The starting design was a 64-residue minibinder against the Activator of Hsp90 ATPase homologue 1/2-like C-terminal domain-containing protein from Pseudomonadota. All structures and changes in binding described here were computed, not measured.

Target sequence: MTTTEIGVGYEVTIDRIFAAPRDLVFDCMTKAEHLARWWGPHQFDVPFAESDARPGGRIRLDMRGPEPYGTNPVHGEYEVVDRPDRLVMVLRAFQGADGSWGIEHRTSMAFTDAPEGGTRMHMTTVVLQASAEMLPALAGMKEGWSQSFEKLEAVLPALL

Starting binder sequence: MIIRLTLNDEEEKEFKKLTSWFYYFGIFYRYFKVKDKDKNSPIYKEYDERMKEFYKFVKKVQSR

Modelled complex:
Amino acid sequence: MTTTEIGVGYEVTIDRIFAAPRDLVFDCMTKAEHLARWWGPHQFDVPFAESDARPGGRIRLDMRGPEPYGTNPVHGEYEVVDRPDRLVMVLRAFQGADGSWGIEHRTSMAFTDAPEGGTRMHMTTVVLQASAEMLPALAGMKEGWSQSFEKLEAVLPALL
Amino acid sequence: MIIRLTLNDEEEKEFKKLTSWFYYFGIFYRYFKVKDKDKNSPIYKEYDERMKEFYKFVKKVQSR
């Protein structure tokens, strides 16, 4: 039996190993040209990305999905950029007609060397705000992140 | 607002299935409220039906 609360404070944790050095993995998380290659679940791409990876720096990722989804911006800022060890960002998505954001979350990533080679990432996402109609989508956040990281794994060999 | 669920192993599998693509379709619902008000579109109908399935599951779990 597992108890889950979906709403403000909802938490997703992912532990994952990437077959690449820590500096490269970190750069994939912060450089716009890399983010544009892997951000978003399967069937989505990123026609526009902007990243100023420093505390208070802006991040923007336009997510384009199959029609009629179209292109929808993700906006946010970095809170911590401690290369190559730690990254914290606040991200906002699914803006409504009244300007309110459907979801706002804080995502923390910590990177260490894996014992057998590569980089271990520990990620935690915590929901800071969510509109009522977005509650079912929060429950899908872990799967969305997992699919994005599958895409990152697929692009890493070309960057080694 | 918070939805609180206590799930057994079988319910966890159903929950994952119901929620794994809701992330994408939740986007469609807000998109329709902003850009496309055609409630007869196939995408709006599919989103609405999946919302009903999700809340039916929630009600079932909370009522046992």

The binder's N-terminal strand paired with the target's, with backbone hydrogen bonds from binder Ile3, Leu5 and Leu7 to target Ile6, Thr4 and Thr2, respectively. Binder Arg4 added a salt bridge to target Glu5. The binder's first helix set Phe15 and Thr19 against target Ala139, Ile27 and Phe28 against target Tyr69, and Arg30 against target Phe94 and Glu133. Its second helix gathered Met51, Phe54 and Tyr55 around target Pro136.

## Design 1: S20H/Y23V/Y24M

S20H/Y23V/Y24M appeared to have no effect on predicted binding and was not kept. Binder Val23 rested against target Glu143, whereas the tyrosine had skimmed target Pro41 and Gly140. Binder His20 and Met24 made only glancing contacts, so little useful packing seems to have been gained or lost.

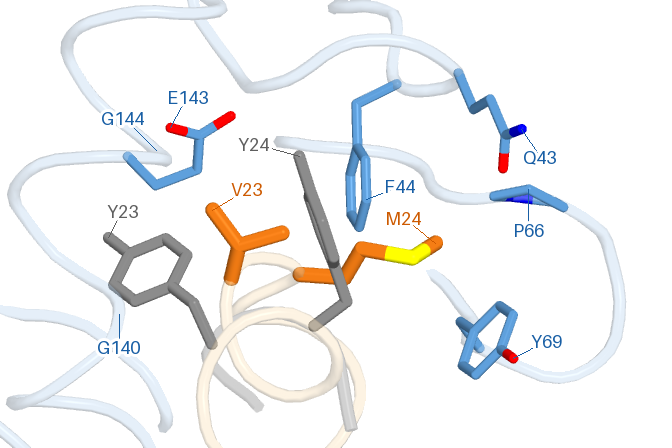
Y23V/Y24M near target Gln43, Phe44, Pro66 and Glu143, with old side chains gray, new ones orange and target residues blue. In every panel, a dashed line is a polar contact in that particular model; the discussion ignores those that don't recur across predictions.

## Design 2: M1S/K33R

The predicted interface for M1S/K33R was better than that of the starting design, and both mutations were carried forward. Binder Met1 had packed against target Leu135, which the smaller serine only brushed. Binder Arg33 just reached target Ala97, where the lysine had no lasting contact. These light contacts do not explain the gain.

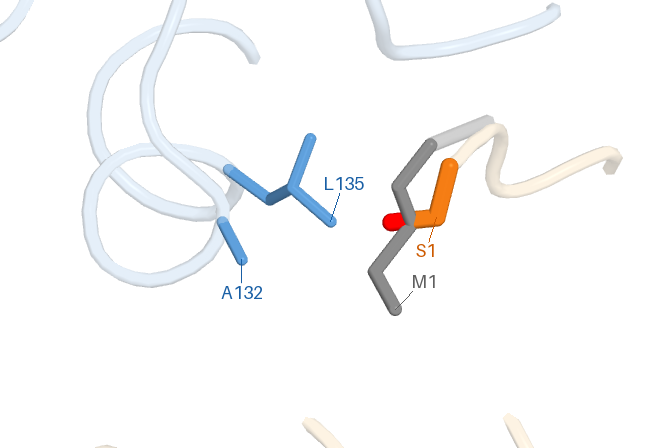
M1S beside target Ala132 and Leu135.

## Design 3: F22S/R33I/M51Y

With F22S/R33I/M51Y, the modelled association seemed to hold, and design 2 remained the best design so far. Binder Ser22 hydrogen-bonded to the backbone of target Gly140, where Phe22 had lacked a stable contact in design 2. Binder Ile33 grazed target Gly96 instead of Ala97. Binder Tyr51 covered target Pro136 as methionine had, suggesting that either side chain suits the proline's nonpolar ring.

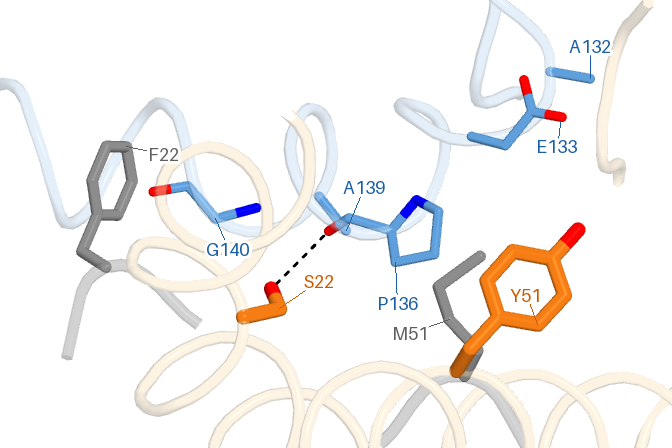
F22S/M51Y near target Pro136 and Gly140, with the old binder laid onto the new pose.

## Design 4: L7M/Y31K

Against the best design so far, L7M/Y31K was predicted to be equivalent and was not kept. Binder Met7 preserved the backbone bond to target Thr2. Binder Lys31 hydrogen-bonded to the backbone of target Tyr69, replacing a tyrosine with no regular partner, and binder Tyr24 gained contacts with target Gln43 and Pro66. The new hydrogen bonds may have done little more than replace bonds to water.

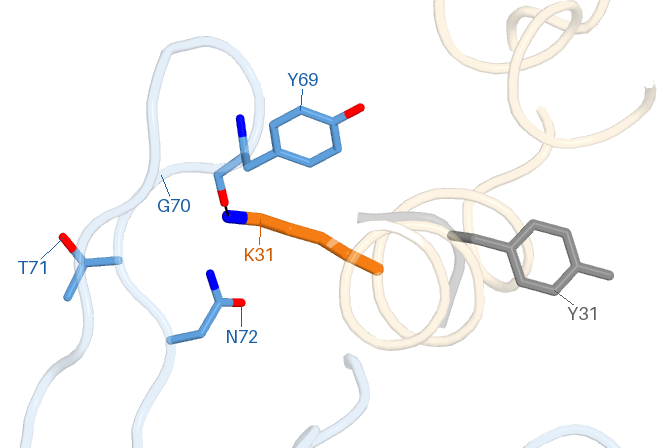
Y31K beside target Tyr69, Gly70, Thr71 and Asn72.

## Design 5: L7M

L7M alone appeared to leave predicted binding unchanged and was set aside. The backbone bond to target Thr2 persisted, and binder Phe25 picked up target Ala137. Methionine is hydrophobic and close to leucine in size, which probably let the strand sit as before.

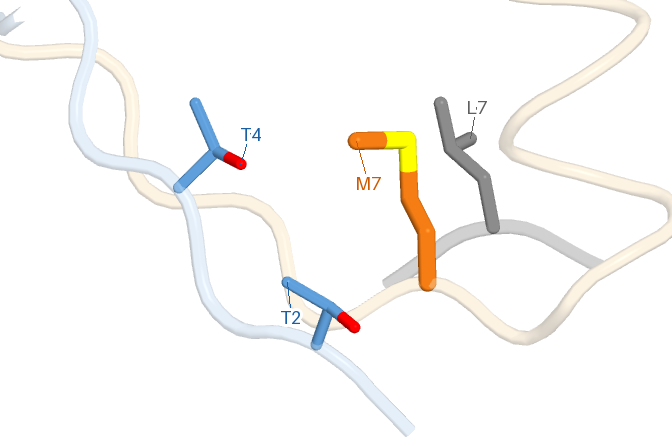
L7M beside target Thr2 and Thr4.

## Design 6: L7N/K16R/F32T

The predicted interface for L7N/K16R/F32T was worse than that of the best design so far, and the mutations were dropped. The binder could not be placed reliably. Of the replaced residues, only Leu7 had a consistent contact, its backbone bond to target Thr2. Asparagine is polar and a poor strand former, so it may have loosened that pairing, but it was not tested alone.

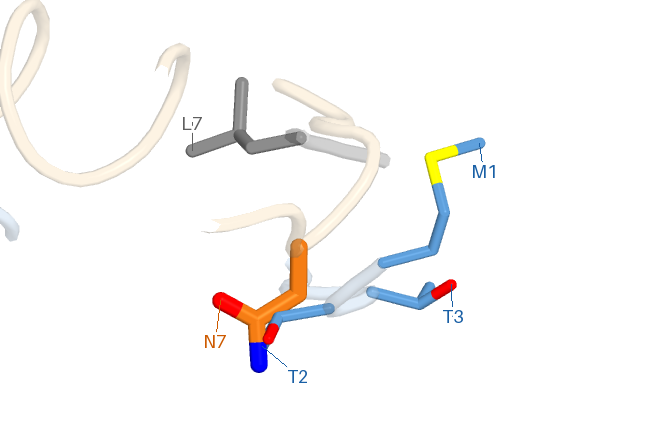
L7N laid onto the earlier design's pose, near target Met1, Thr2 and Thr3.

## Design 7: T19H

With T19H, the modelled association seemed to deteriorate, so threonine stayed. Binder Thr19 had sat against target Ala139, while the histidine variant had no dependable placement. A compact side chain probably fits this close approach to the target helix better than an imidazole ring does.

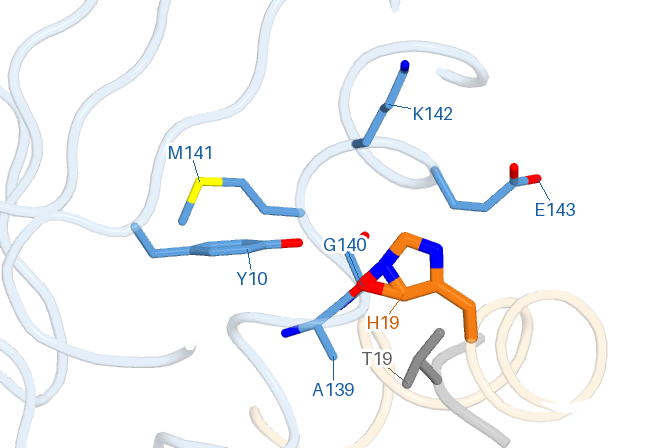
T19H near target Ala139, Gly140 and Glu143.

## Design 8: R30Q/I43E/E46D

Compared with the best design so far, R30Q/I43E/E46D was predicted to bind better, and all three mutations were carried forward. Binder Arg30, though engaged in the starting design, had no persistent contact in design 2. Gln30 lay against target Asn72 and Phe94 and hydrogen-bonded to the backbone of target Phe94 and Gln95, a plausible role for a neutral amide beside a loop.

Binder position 43 moved from target Pro68 to Tyr69, while position 46 stayed unengaged. The whole binder also shifted, bringing its Tyr23 onto target Glu143 and Gln147 and its Tyr24 onto target Pro66. No single mutation can be credited.

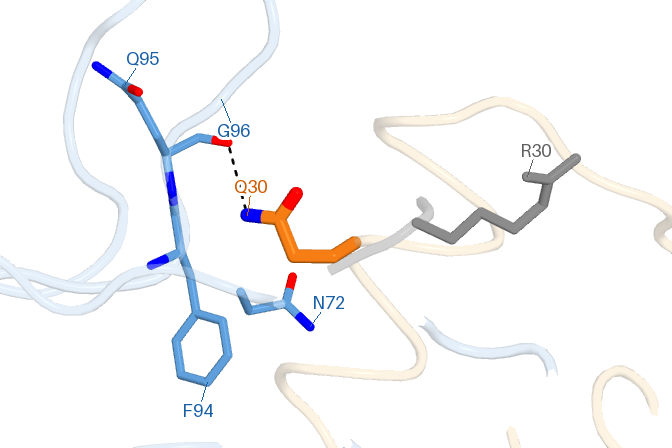
R30Q beside target Asn72, Phe94, Gln95 and Gly96.

## Design 9: T19Y/Q30L/R64F

T19Y/Q30L/R64F appeared to impair predicted binding severely and was discarded. No trustworthy pose emerged. Tyrosine at binder position 19 may have crowded target Ala139, as suspected for histidine, and binder Leu30 lacked an amide to offer the backbone of target Phe94 and Gln95. Binder Arg64 had only grazed target Met1. The three effects could not be separated.

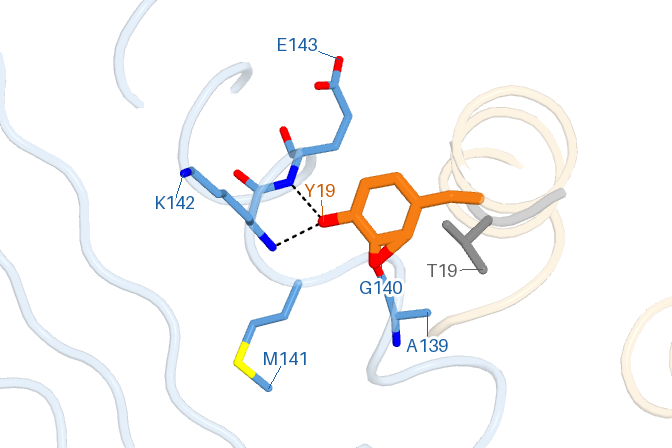
T19Y near target Ala139, Gly140 and Glu143.

## Design 10: G26A

The predicted interface for G26A was worse than that of the best design so far, so glycine stayed. Binder Ala26 pressed on target Phe94 and Met134, which glycine had scarcely reached. Target Asn72 lost its packing with binder Gln30 and met binder Ile27 instead. The added methyl may have acted as a wedge, disturbing the neighbouring fit.

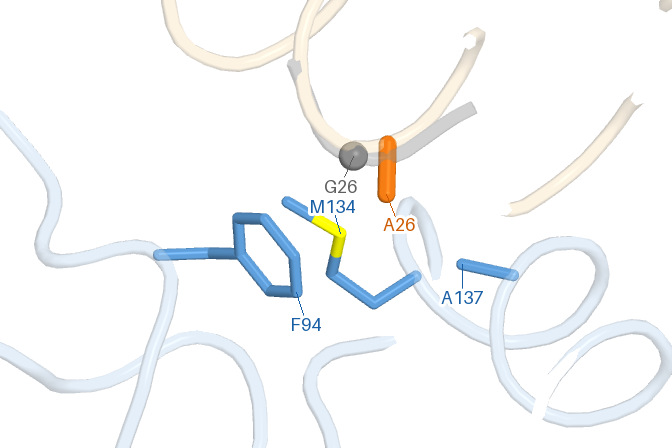
G26A beside target Phe94, Met134 and Ala137.

## Design 11: L7M

With L7M, now made on design 8, the modelled association again seemed to hold, and leucine was retained. The backbone bond to target Thr2 survived, although binder Tyr23 lost its packing against target Gly144. Either hydrophobic side chain seemed able to support the strand.

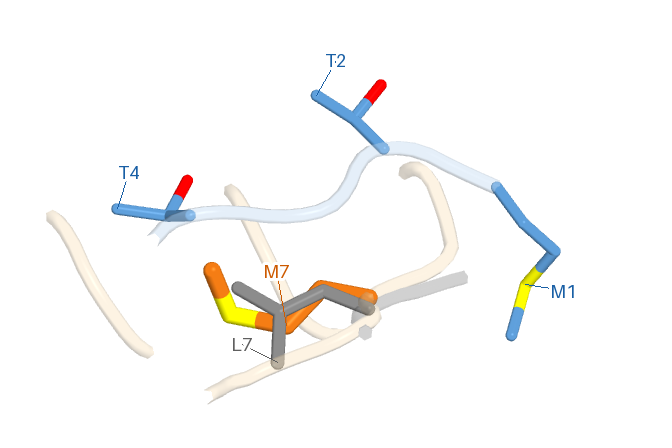
L7M near target Met1, Thr2 and Thr4.

## Design 12: L5D

Against the best design so far, L5D was predicted to be far worse and was dropped. Binder Leu5 had bonded to the backbone of target Thr4 in the middle of the paired strand, and with aspartate the binder's placement became uncertain. A charged residue that favors strands poorly probably disrupted this pairing, even though the bond itself used only backbone atoms.

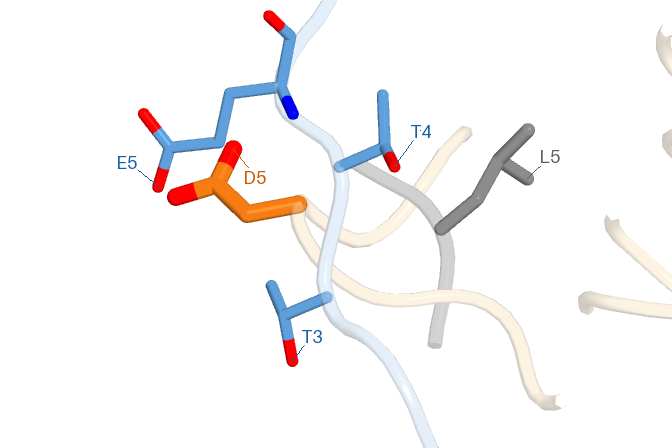
L5D laid onto the earlier design's pose, beside target Thr3, Thr4 and Glu5.

## Design 13: N8F

N8F appeared to improve predicted binding greatly and was carried forward. In the loop after the binder's strand, Asn8 had only brushed target Met1, whereas Phe8 packed against it. An aromatic ring suits methionine's nonpolar, sulfur-containing side chain, and may have secured this end of the pairing. Elsewhere, binder Phe22 gained target Ala139, while binder Tyr23, Val34 and Glu43 lost packing with target Gly144, Gly96 and Tyr69, respectively.

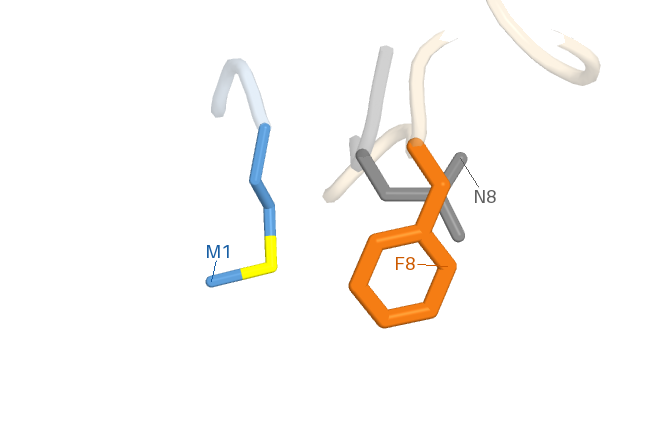
N8F beside target Met1.

## Design 14: I27G/V34S

The predicted interface for I27G/V34S was far worse than that of the best design so far, and neither mutation was kept. Binder Ile27 had nestled among target Phe44, Gly65 and Tyr69, but glycine made only faint contacts. Binder Ser34 lost valine's light touch on the target loop around Gly96. Lost hydrophobic bulk and a more flexible helix at position 27 are plausible causes, though neither mutation was isolated.

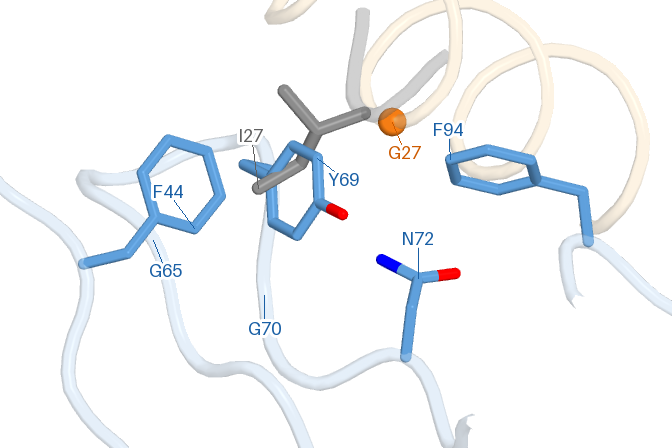
I27G near target Phe44, Gly65, Tyr69 and Phe94.

## Design 15: Y23V/Y29M/V34S

With Y23V/Y29M/V34S, the modelled association seemed to deteriorate sharply, and the set was discarded. Binder Val23 kept target Pro41 and Glu143 but traded Gln147 for Gly144. Binder Met29 met target Glu133 and Met134 as tyrosine had, and binder Ser34 again lacked a lasting contact.

These modest changes do not readily explain so large a loss. Removing two aromatic rings may have mattered, although Y23V was tolerated in design 1 among different mutations. V34S, shared with design 14, was also a suspect.

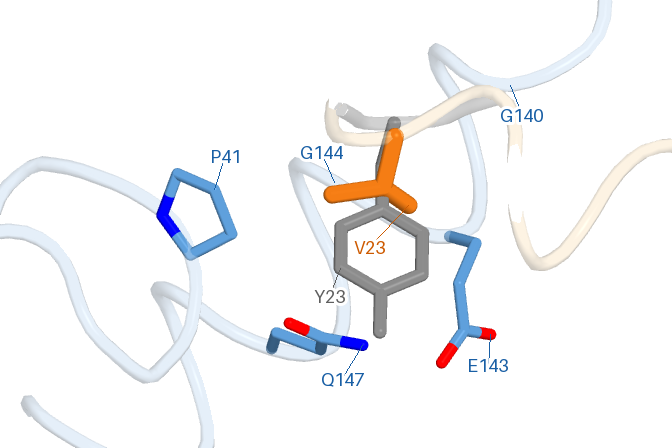
Y23V near target Pro41, Glu143, Gly144 and Gln147.

## Design 16: R4I/F32V

Relative to the best design so far, R4I/F32V was predicted to be far worse and was dropped. Binder Ile4 could not replace arginine's salt bridge to target Glu5 and only skimmed that strand. Binder Val32 lost the phenylalanine's packing against target Tyr69, and the binder shifted. Losing the charge pair, the aromatic contact or both could account for the result.

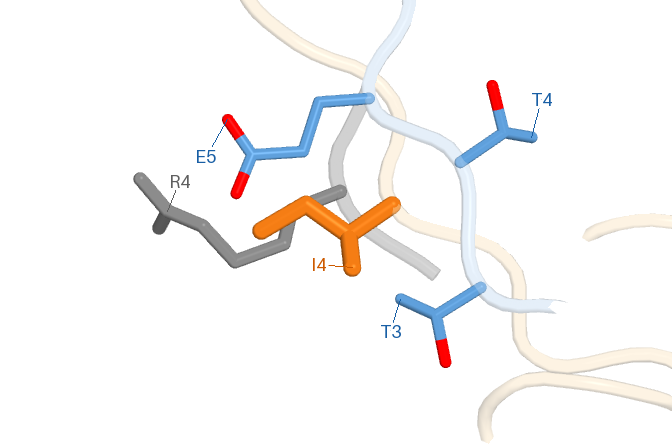
R4I beside target Thr3, Thr4 and Glu5.

## The resulting binder

Design 13 was the best overall, carrying M1S/N8F/R30Q/K33R/I43E/E46D. It was predicted to bind far better than the starting design, and its interface was modelled with confidence.

Final binder sequence: SIIRLTLFDEEEKEFKKLTSWFYYFGIFYQYFRVKDKDKNSPEYKDYDERMKEFYKFVKKVQSR

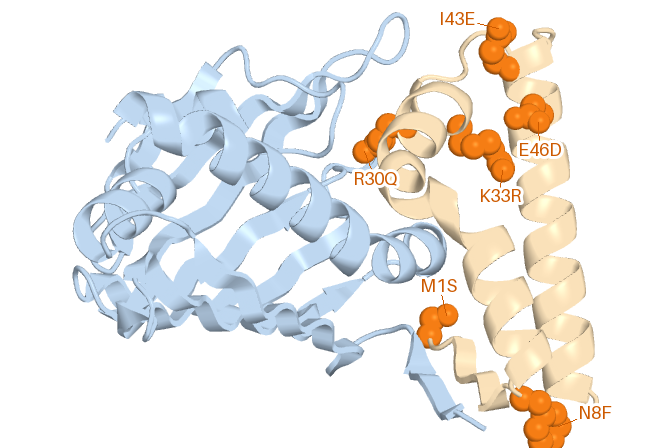
The final complex, with the target pale blue, the binder pale orange and side chains that differ from the start as orange spheres.

## What this target wants

The predictions favored a binder strand paired with target Thr2 to Ile6, with hydrophobic residues at binder positions 3, 5 and 7 (leucine or methionine at 7) and Arg4 opposite target Glu5. The clearest single gain came from phenylalanine at binder position 8, against target Met1.

Along the binder's first helix, they favored compact Thr19 near target Ala139 and Gly26 facing target Phe94 and Met134. The best model also placed binder Ile27, Phe28, Tyr31 and Phe32 around target Tyr69, and binder Phe22, Phe25 and Met51 on target Pro136. Binder Tyr23 lay on target Glu143 and Gln147, and binder Gln30 bonded to the backbone of target Gln95. Those of these packing and bonding residues that were tested changed only alongside others.

The predictions argued against aspartate at binder position 5, a bulky ring at 19 and even alanine at 26. Less conclusively, they disfavored asparagine at 7, leucine at 30, serine at 34, removing the charge at 4, and trimming the side chains at 27 or 32. Extra contacts alone did not reliably improve predicted binding.